A phenylalanine on a surface loop is the most distinctive residue of this site on the Marinomonas tRNA-uridine aminocarboxypropyltransferase. The binder that meets it is a 122-residue nanobody, followed here through a ranked series of variants. Every structure and binding effect described is inferred by computation, not observed in an experiment.

Target sequence: MSSRCYCENCHFLSVMCVCPWRPKLATPLQILVLQDPKERRHAKNTVSLLSLALPSVRCIVIENEQIMVHTLESLDRIRWRLVFPSDNALSIESLPASDKRQIEGLIFLDATWRKAKKWYFSYAILQSFQSVCFSFAPAGEYRIRKSPSTQALSTLEACAYAIEQVSNNDMQPLRRFMQQAQQWQWRQQPSEHQHNTHTVLTDSRDSNDGKTNRD

Starting binder: QWQLVESGGGLVQAGGSLRLSCTASGFTVSERAMGWYRQTAGNEREWVAAITTSGRATYADSVKGRFTISRDNAKNTVYLQMNSLKPEDTAVYYCAAAPLRRNRKTLNNVYWGQGTPVTVSS

In silico complex, binder last:
């Protein structure tokens, strides 16, 4: 039986290796991505690319409320912000400089809009963080994903934008990496086979991203 | 109470330039992120450029290198200098201000001006 060959660095199949385009990026901000298990299986999920470009990113798969609470309970409510457009969210672009200097970490929800809303309104610990939202984010480059608004961004794009607003670091290399990686990985994918060309794990790795056709 | 009034739109030939102005009343432009969107018939509004409270400018890829956003705090005005215009830049251009707090009553969580039309002929 033939074995599959994986890149030792990016952990994609060798034929899907994205290392040629991988940037070397860093941020002083702590980045935490809370991921719906269904999203990790989605072929077009961008969190794996985000983690390759920014190795300090933490991604936690949220299988239940206990994992959500355990992940968040030790985080400083003054120094962490939730990226989510709650009714009390502040526009990240209009934050005063003193607020931006206070921010040490950002929380992202990697889920469909419906699921992210359900998490926010179901889990009081998420509501305990001050939310930020976007007023001037660029149009997303994740063209297959549908969302309830035309301003929706992938998790990678939301992270890039938020880092730029808080820390003034240029994250355009992160966006270029996403574009190049997706163009490379989609070069051999008929639309009916998209779910079969994402990362395939052996026994120790996640292989699926589950974002296609979510409302 | 607050208002955004755009001006400077019009008809221009491809390769030409226009300068759009947006004068605010009811708030100070330096206290909000300010930006520009544009809209063609039958489509949703597309973000074009923004300037943060600290003065950092960002641009959509389609306009980088051709458009410049700037702010004049003394005149409480934001500008969009549009150079090397293309027929694809034809749109109604809207000034926008990001609120400090989210406001669900506004489209895209910004306060909008009424728009100024720009037509680029070939």
């Amino acid at each position: 039986m033939s074995s599959r060959c994986y890149c030792e660095n990016c952990h994609f199949l060798s034929v899907m290796c994205v290392c040629p385009w991988r940037p070397k990026l860093a941020t002083p901000l702590q980045i935490l991505v809370l991921q719906d298990p269904k999203e990790r299986r989605h072929a077009k999920n961008t969190v794996s690319l985000l983690s390759l470009a920014l190795p300090s990113v933490r991604c936690i798969v949220i299988e239940n409320e206990q994992i959500m609470v355990h992940t968040l309970e030790s985080l400083d409510r003054i120094r962490w912000r939730l990226v989510f457009p709650s009714d009390n969210a502040l526009s990240i672009e209009s934050l005063p400089a003193s607020d931006k200097r206070q921010i040490e970490g950002l929380i992202f929800l990697d889920a469909t809009w419906r699921k992210a809303k359900k998490w926010y309104f179901s889990y009081a610990i998420l509501q305990s963080f001050q939310s930020v939202c976007f007023s001037f984010a660029p149009a997303g480059e994740y063209r297959i994903r549908k969302s309830p608004s035309t301003q929706a961004l992938s998790t990678l794009e939301a992270c890039a934008y938020a880092i730029e607003q808080v820390s003034n670091n240029d994250m355009q290399p992160l966006r270029r990496f996403m574009q190049q990686a997706q163009q490379w990985q989609w070069r051999q994918q008929p639309s009916e086979h998209q779910h079969n060309t994402h990362t395939v794990l052996t026994d120790s790795r996640d292989s699926n991203d589950g974002k296609t056709n979510r409302d | 109470q607050w208002q955004l009034v755009e001006s400077g739109g019009g008809l221009v030939q491809a390769g030409g330039s226009l300068r759009l102005s947006c004068t605010a009343s009811g708030f100070t432009v330096s206290e909000r992120a300010m930006g520009w969107y544009r809209q063609t018939a039958g489509n949703e509004r597309e973000w074009v450029a923004a300037i943060t409270t600290s003065g950092r400018a960002t641009y959509a890829d389609s306009v980088k290198g051709r458009f410049t956003i700037s702010r004049d705090n003394a005149k409480n005005t934001v500008y969009l200098q549009m150079n090397s215009l293309k027929p694809e830049d034809t749109a109604v251009y809207y000034c926008a201000a990001a609120p400090l707090r989210r406001n669900r009553k506004t489209l895209n969580n910004v306060y909008w001006g009424q728009g100024t039309p720009v037509t680029v002929s070939s």

Numbering runs sequentially along each chain rather than by an antibody scheme. The target's phenylalanine, Phe136, starts out surrounded by binder residues Ala33, Tyr37, Trp47, Ala50, Ala96, Ala98 and Val110. Of the binder's three variable loops, CDR1 to CDR3, the third also runs along the target loop from Asp87 to Ser94.

Each round makes changes to the template, the best binder so far, and is compared with it.

## Round 1: position 102

What is the predicted binding outcome of Arg102→Tyr? A reduction. In the template, this CDR3 arginine forms a salt bridge with target Asp87, hydrogen-bonds to the backbone of target Pro85 and Ala89, and rests against both and Cys133. Tyrosine has neither the charge nor the flexibility of arginine, which may explain the loss, although the variant cannot be placed reliably on the target. Arg102 stays.

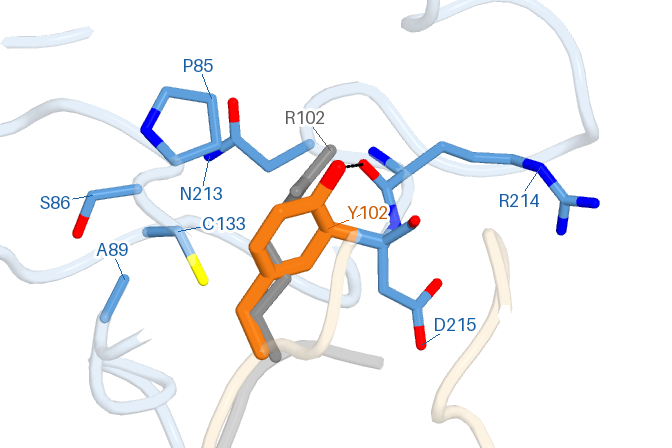
Arg102→Tyr, with the old side chain in gray, the new one in orange and target residues, including Pro85, Ala89 and Cys133, in blue. In every panel, a dashed line is a polar contact in that particular model; the text counts only contacts that most of the models share.

## Round 2: position 96

Is the Ala96→Met variant predicted to strengthen or weaken binding? To weaken it greatly. Ala96, at the base of CDR3, sets its methyl group against target Phe136. With methionine, no dependable model of the complex emerges. The longer side chain probably competes for the space the ring occupies, and the template keeps alanine.

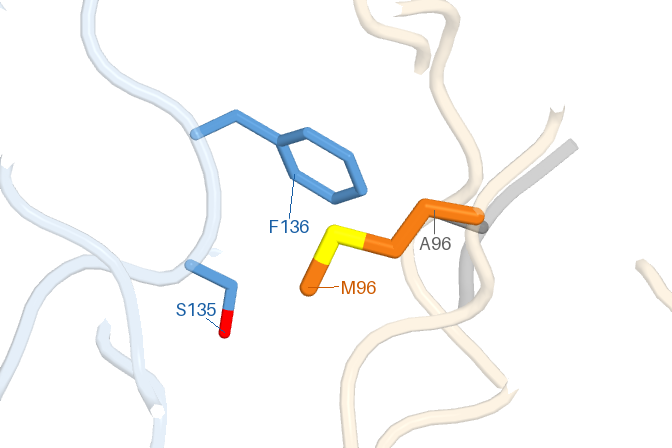
Ala96→Met beside target Ser135 and Phe136.

## Round 3: position 108

Would Asn108→Thr be a step backward for this binder? Yes, predicted binding worsens. This CDR3 asparagine only grazes target Phe134 and Ser135, and the variant's placement is uncertain, so the contacts do not explain the result. Asparagine may help the loop hold its shape, as it often does in turns. The change is dropped.

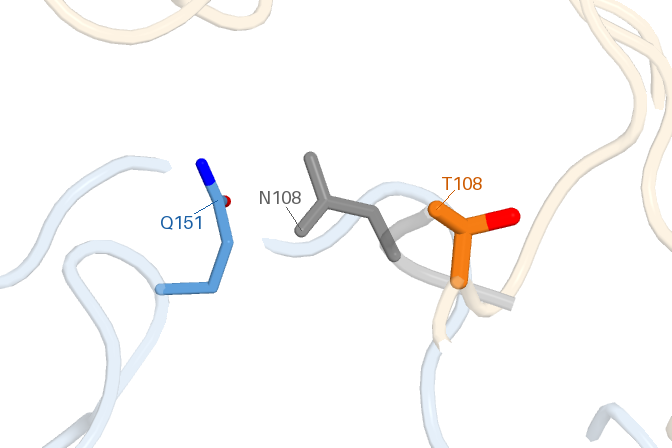
Asn108→Thr, laid onto the template's pose, with target Gln151.

## Round 4: position 101

Does Arg101→Asn weaken the interaction between binder and target? Yes, the modelled interaction weakens sharply. Arg101 in CDR3 lies against target Leu90, with no salt bridge involved. An arginine's long hydrocarbon stem can cover a nonpolar neighbour, and asparagine may be too short and polar to do so. The variant gives no trustworthy structure to confirm this, and Arg101 remains.

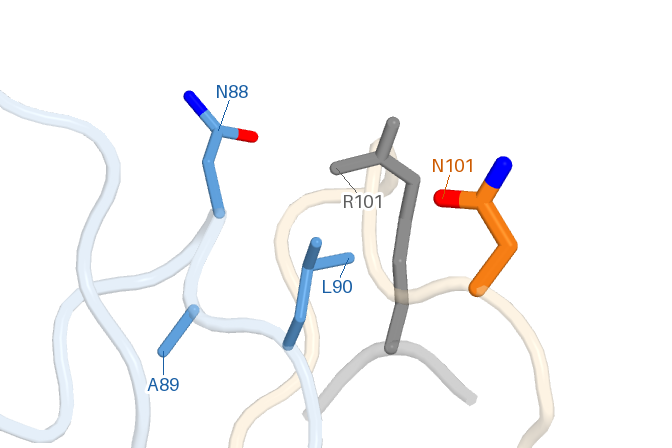
Arg101→Asn near target Asn88, Ala89 and Leu90.

## Round 5: positions 104 and 109

What comes of making Arg104→Lys and Asn109→Gly together? An improvement in predicted binding. In CDR3, Lys104 still leans on target Asp87 but lacks the arginine's salt bridge. Gly109 gives up the asparagine's hydrogen bonds to target Ser91 and Ser135.

The binder also shifts. Its Leu100 gains contact with target Leu95, its Pro99 loses a backbone hydrogen bond to target Ser91, and its Arg102 stops packing against target Pro85 and Ala89. Glycine's flexibility might let the loop settle more comfortably, but neither change is tested alone here. Both enter the template.

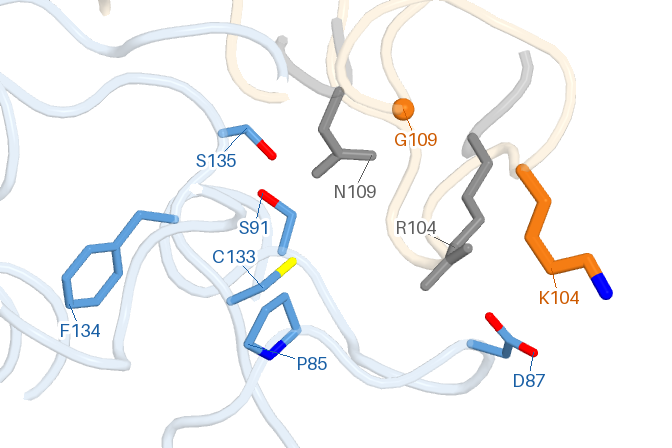
Arg104→Lys and Asn109→Gly with target residues including Asp87, Ser91 and Ser135.

## Round 6: positions 35, 102 and 108

Is a variant with Gly35→Lys, Arg102→Ser and Asn108→Tyr predicted to bind more strongly or more weakly? Far more weakly. In the template, Gly35 of CDR1 just reaches target Phe136, Arg102 pairs with target Asp87 and touches Cys133, and Asn108 now rests on target Tyr142. The variant finds no convincing bound position. Crowding near the ring, a lost salt bridge and a disturbed CDR3 could each contribute, and all three changes are set aside.

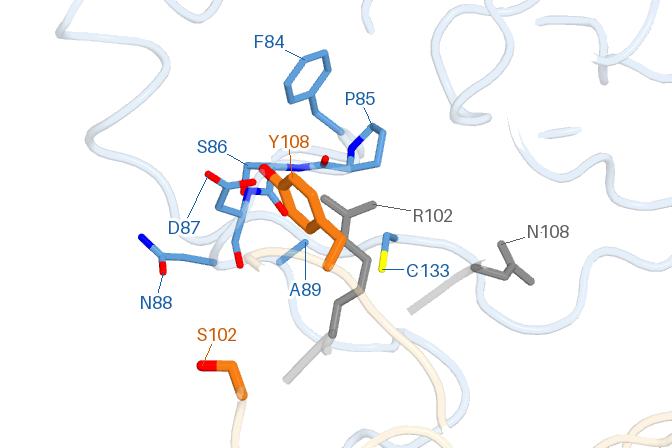
Arg102→Ser and Asn108→Tyr, laid onto the template's pose, with target residues including Pro85, Asp87 and Cys133.

## Round 7: positions 56 and 102

Would Arg56→Phe with Arg102→Ile set the binder back? Yes, computed binding becomes much worse. In CDR2, Phe56 lies against target Glu164 and Asn168, where arginine makes a salt bridge to Glu164. Ile102 touches target Ser91 and Cys133 and forms a backbone hydrogen bond with target Ala89, but the salt bridge to target Asp87 is gone.

The binder moves, and its Thr53 gains a hydrogen bond to the backbone of target Leu95. The new contacts apparently fail to repay the lost charge pairing, though the cost cannot be assigned to either change. Both arginines stay.

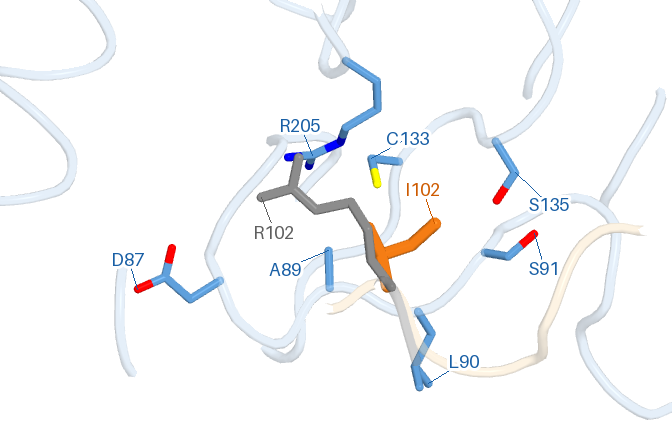
Arg102→Ile among target residues including Asp87, Ala89, Ser91 and Cys133.

## Round 8: position 108

Does Asn108→Gln weaken the interaction? Yes, by a wide margin in the prediction. Asn108 sits against target Tyr142, while the glutamine variant has no reliable placement. Glutamine keeps the amide and adds only one carbon, so together with the threonine result this suggests that asparagine's exact geometry matters. The template is unchanged.

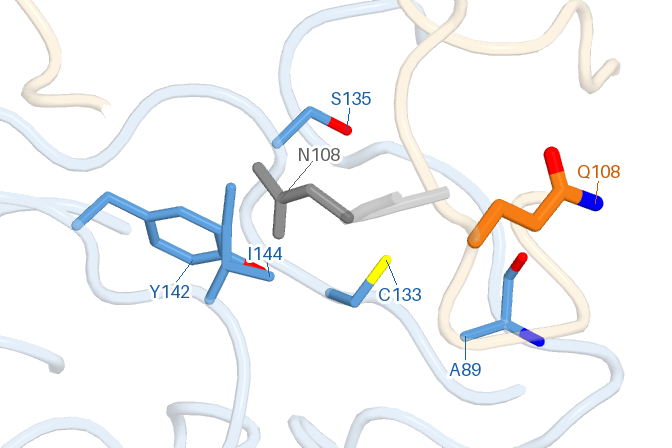
Asn108→Gln, laid onto the template's pose, with target residues including Ser135, Tyr142 and Ile144.

## Round 9: positions 33 and 54

What is the expected effect of Ala33→Asn with Ser54→Thr? A large reduction in binding. Ala33 in CDR1 fits against target Glu93 and Phe136, and its backbone hydrogen-bonds to target Ser94. Ser54 in CDR2 only brushes target Lys100 and Asn168. Crowding at position 33 is a plausible cause, but the changes come together and the resulting complex is uncertain. Neither is kept.

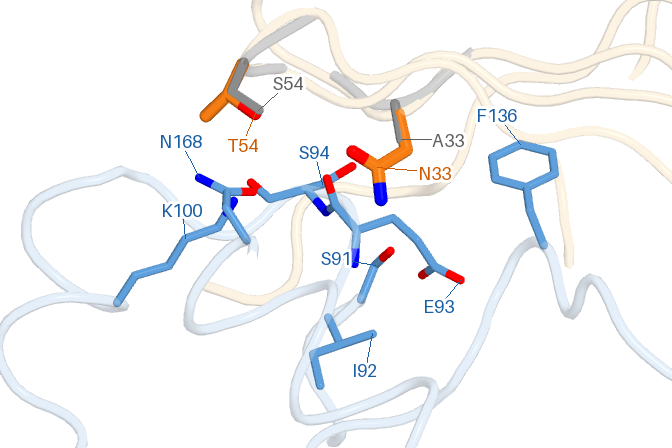
Ala33→Asn and Ser54→Thr, laid onto the template's pose, with target residues including Glu93, Lys100, Phe136 and Asn168.

## Round 10: position 107

Is Leu107→Glu predicted to strengthen or weaken binding? Neither; it stays about the same. The CDR3 leucine hardly meets target Ile144, whereas glutamate lies against target Arg143 and forms a salt bridge with it. The binder shifts, and its Arg102 regains contact with target Pro85. A salt bridge can cost as much in lost hydration as it returns, which may be the case here. The template keeps Leu107.

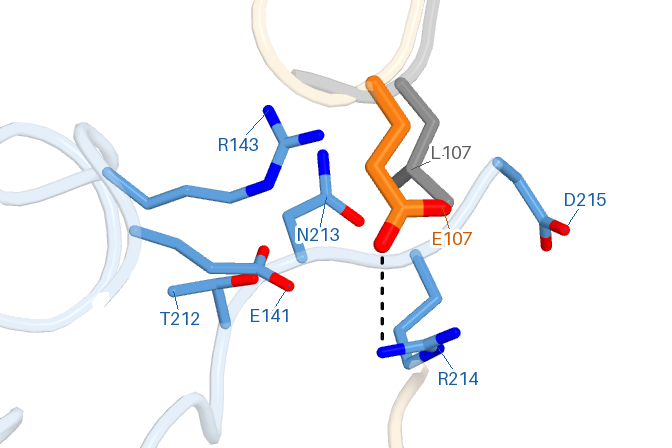
Leu107→Glu, with the old binder laid onto the new pose, near target residues including Glu141 and Arg143.

## Round 11: position 33

Would Ala33→Lys be a step backward? Yes, a long one for predicted binding. Alanine nestles against target Glu93 and Phe136, and with lysine the binder no longer docks convincingly. The nearby glutamate might seem to invite a positive charge, but there is probably no room for so long a side chain. That reading also fits the asparagine in round 9. Ala33 stays.

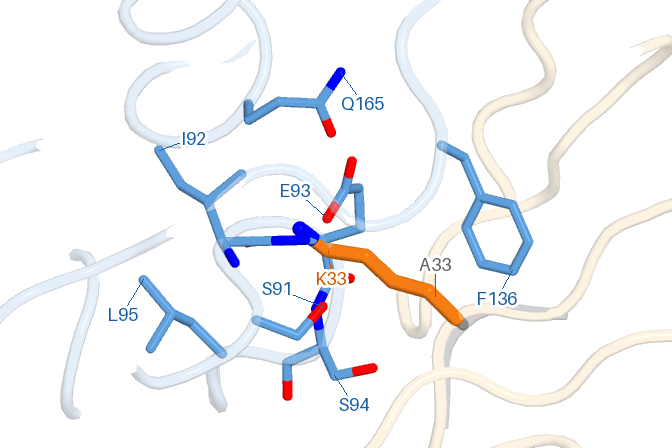
Ala33→Lys, laid onto the template's pose, with target residues including Glu93, Ser94 and Phe136.

## Round 12: position 35

Does Gly35→Met loosen the binder's hold on the target? Yes, the computed interaction is much weaker. Glycine makes only glancing contact with target Phe136, and the methionine variant yields no well-defined complex. Having no side chain may be what leaves space for the ring, consistent with the lysine in round 6. Gly35 is retained.

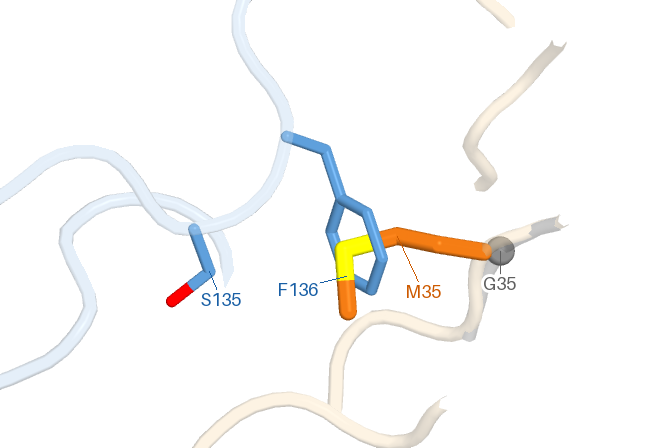
Gly35→Met, laid onto the template's pose, beside target Ser135 and Phe136.

## Round 13: positions 32, 57 and 110

What is the outcome of combining Arg32→Val, Ala57→Leu and Val110→Leu? A large improvement in predicted binding. Position 32 in CDR1 skims target Ser94 both before and after, and position 57 in CDR2 has no lasting target contact in either form. In CDR3, Leu110 keeps valine's light touch on target Ser135 and just reaches Phe136.

Elsewhere, binder Thr53 gains a backbone-to-backbone hydrogen bond with target Glu93. Leucine may help enclose the ring, but these modest differences do not fully explain the gain or single out one change. All three join the template.

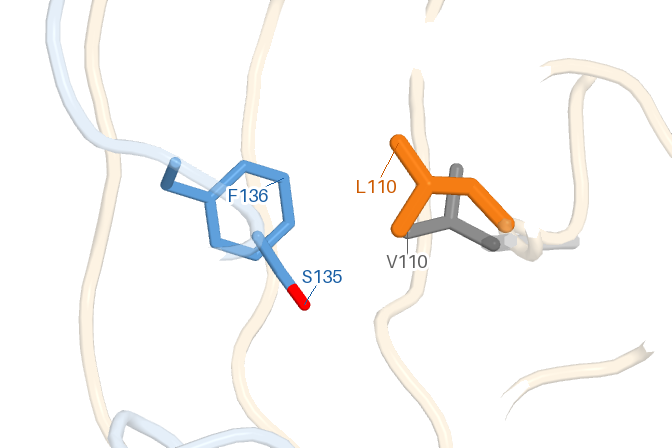
Val110→Leu beside target Ser135 and Phe136.

## Round 14: position 104

Is Lys104→Arg expected to strengthen or weaken binding? Neither; the prediction hardly moves. The restored arginine rests against target Asp87 just as lysine does, without the salt bridge it makes in the starting binder. Either long, positive side chain seems to serve, and Lys104 stays.

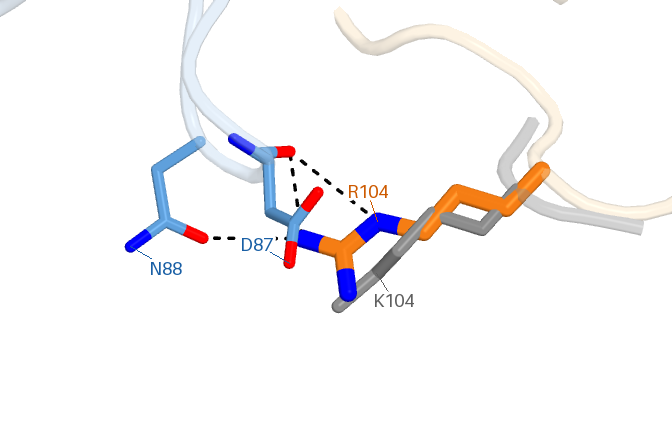
Lys104→Arg near target Asp87 and Asn88.

## Round 15: position 107

Would Leu107→Glu be a step backward on the present template? No, it is a predicted step forward. Neither residue holds a steady contact with the target, while binder Arg102 and Lys104 lose their packing against target Cys133 and Asp87, respectively. The contacts therefore do not account for the gain. The same change is neutral in round 10, so its effect appears to depend on the rest of the binder. Glu107 enters the template.

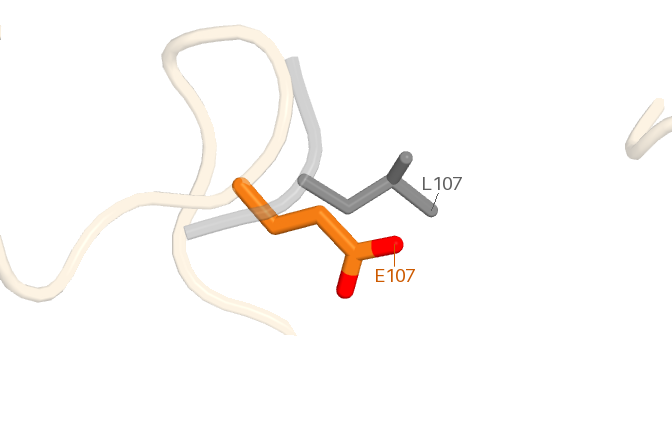
Leu107→Glu, with no target residue close enough to be drawn.

## Round 16: positions 31 and 98

Do Glu31→Asp and Ala98→Tyr weaken the interaction? Yes, the modelled interaction weakens greatly. Glu31 in CDR1 has no persistent target contact, but Ala98 in CDR3 touches target Phe136 and hydrogen-bonds through its backbone to target Ser94. The variant cannot be positioned with confidence. A tyrosine crowding the target's ring is the likelier cause, although it is not tested alone. Both changes are dropped.

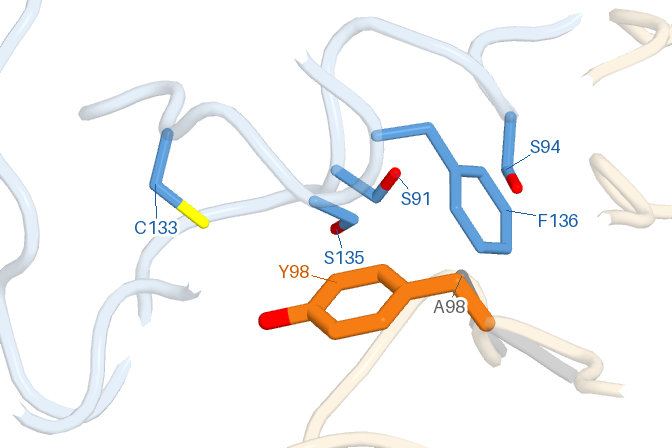
Ala98→Tyr among target residues including Ser91, Ser94 and Phe136.

## What the target asks of a binder

The best design overall is the template from round 15, which carries Arg32→Val, Ala57→Leu, Arg104→Lys, Leu107→Glu, Asn109→Gly and Val110→Leu. It is predicted to bind far better than the start, and its interface is modelled with confidence.

Final binder: QWQLVESGGGLVQAGGSLRLSCTASGFTVSEVAMGWYRQTAGNEREWVAAITTSGRLTYADSVKGRFTISRDNAKNTVYLQMNSLKPEDTAVYYCAAAPLRRNKKTENGLYWGQGTPVTVSS

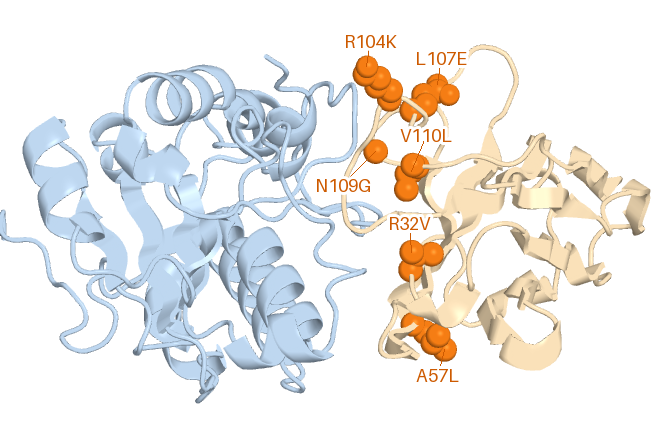
The final complex, with the target in pale blue, the binder in pale orange and the side chains that differ from the start as orange spheres.

The predictions favor a nonpolar pocket for target Phe136, lined by the binder's small Ala33, Ala50, Ala96 and Ala98 and its larger Tyr37, Trp47 and Leu110, with Gly35 apparently leaving room. Beside it, binder Ala33, Thr53, Ala98 and Leu100 use their backbones to hydrogen-bond to the target loop bearing Ser91, Glu93 and Ser94. Long side chains suit binder positions 100 and 101: both cover target Leu90, and Leu100 also reaches target Leu95 and Pro96.

At the edges, the predictions support keeping binder Arg56 near target Glu164, though it is replaced only alongside another change. They also favor binder Arg102, Glu107 and Asn108, even though none holds a steady contact in the final model, and they accept lysine or arginine at 104. Above all, they argue against enlarging binder positions 33, 35, 96 and 98, since every variant that adds bulk there is predicted to bind far worse.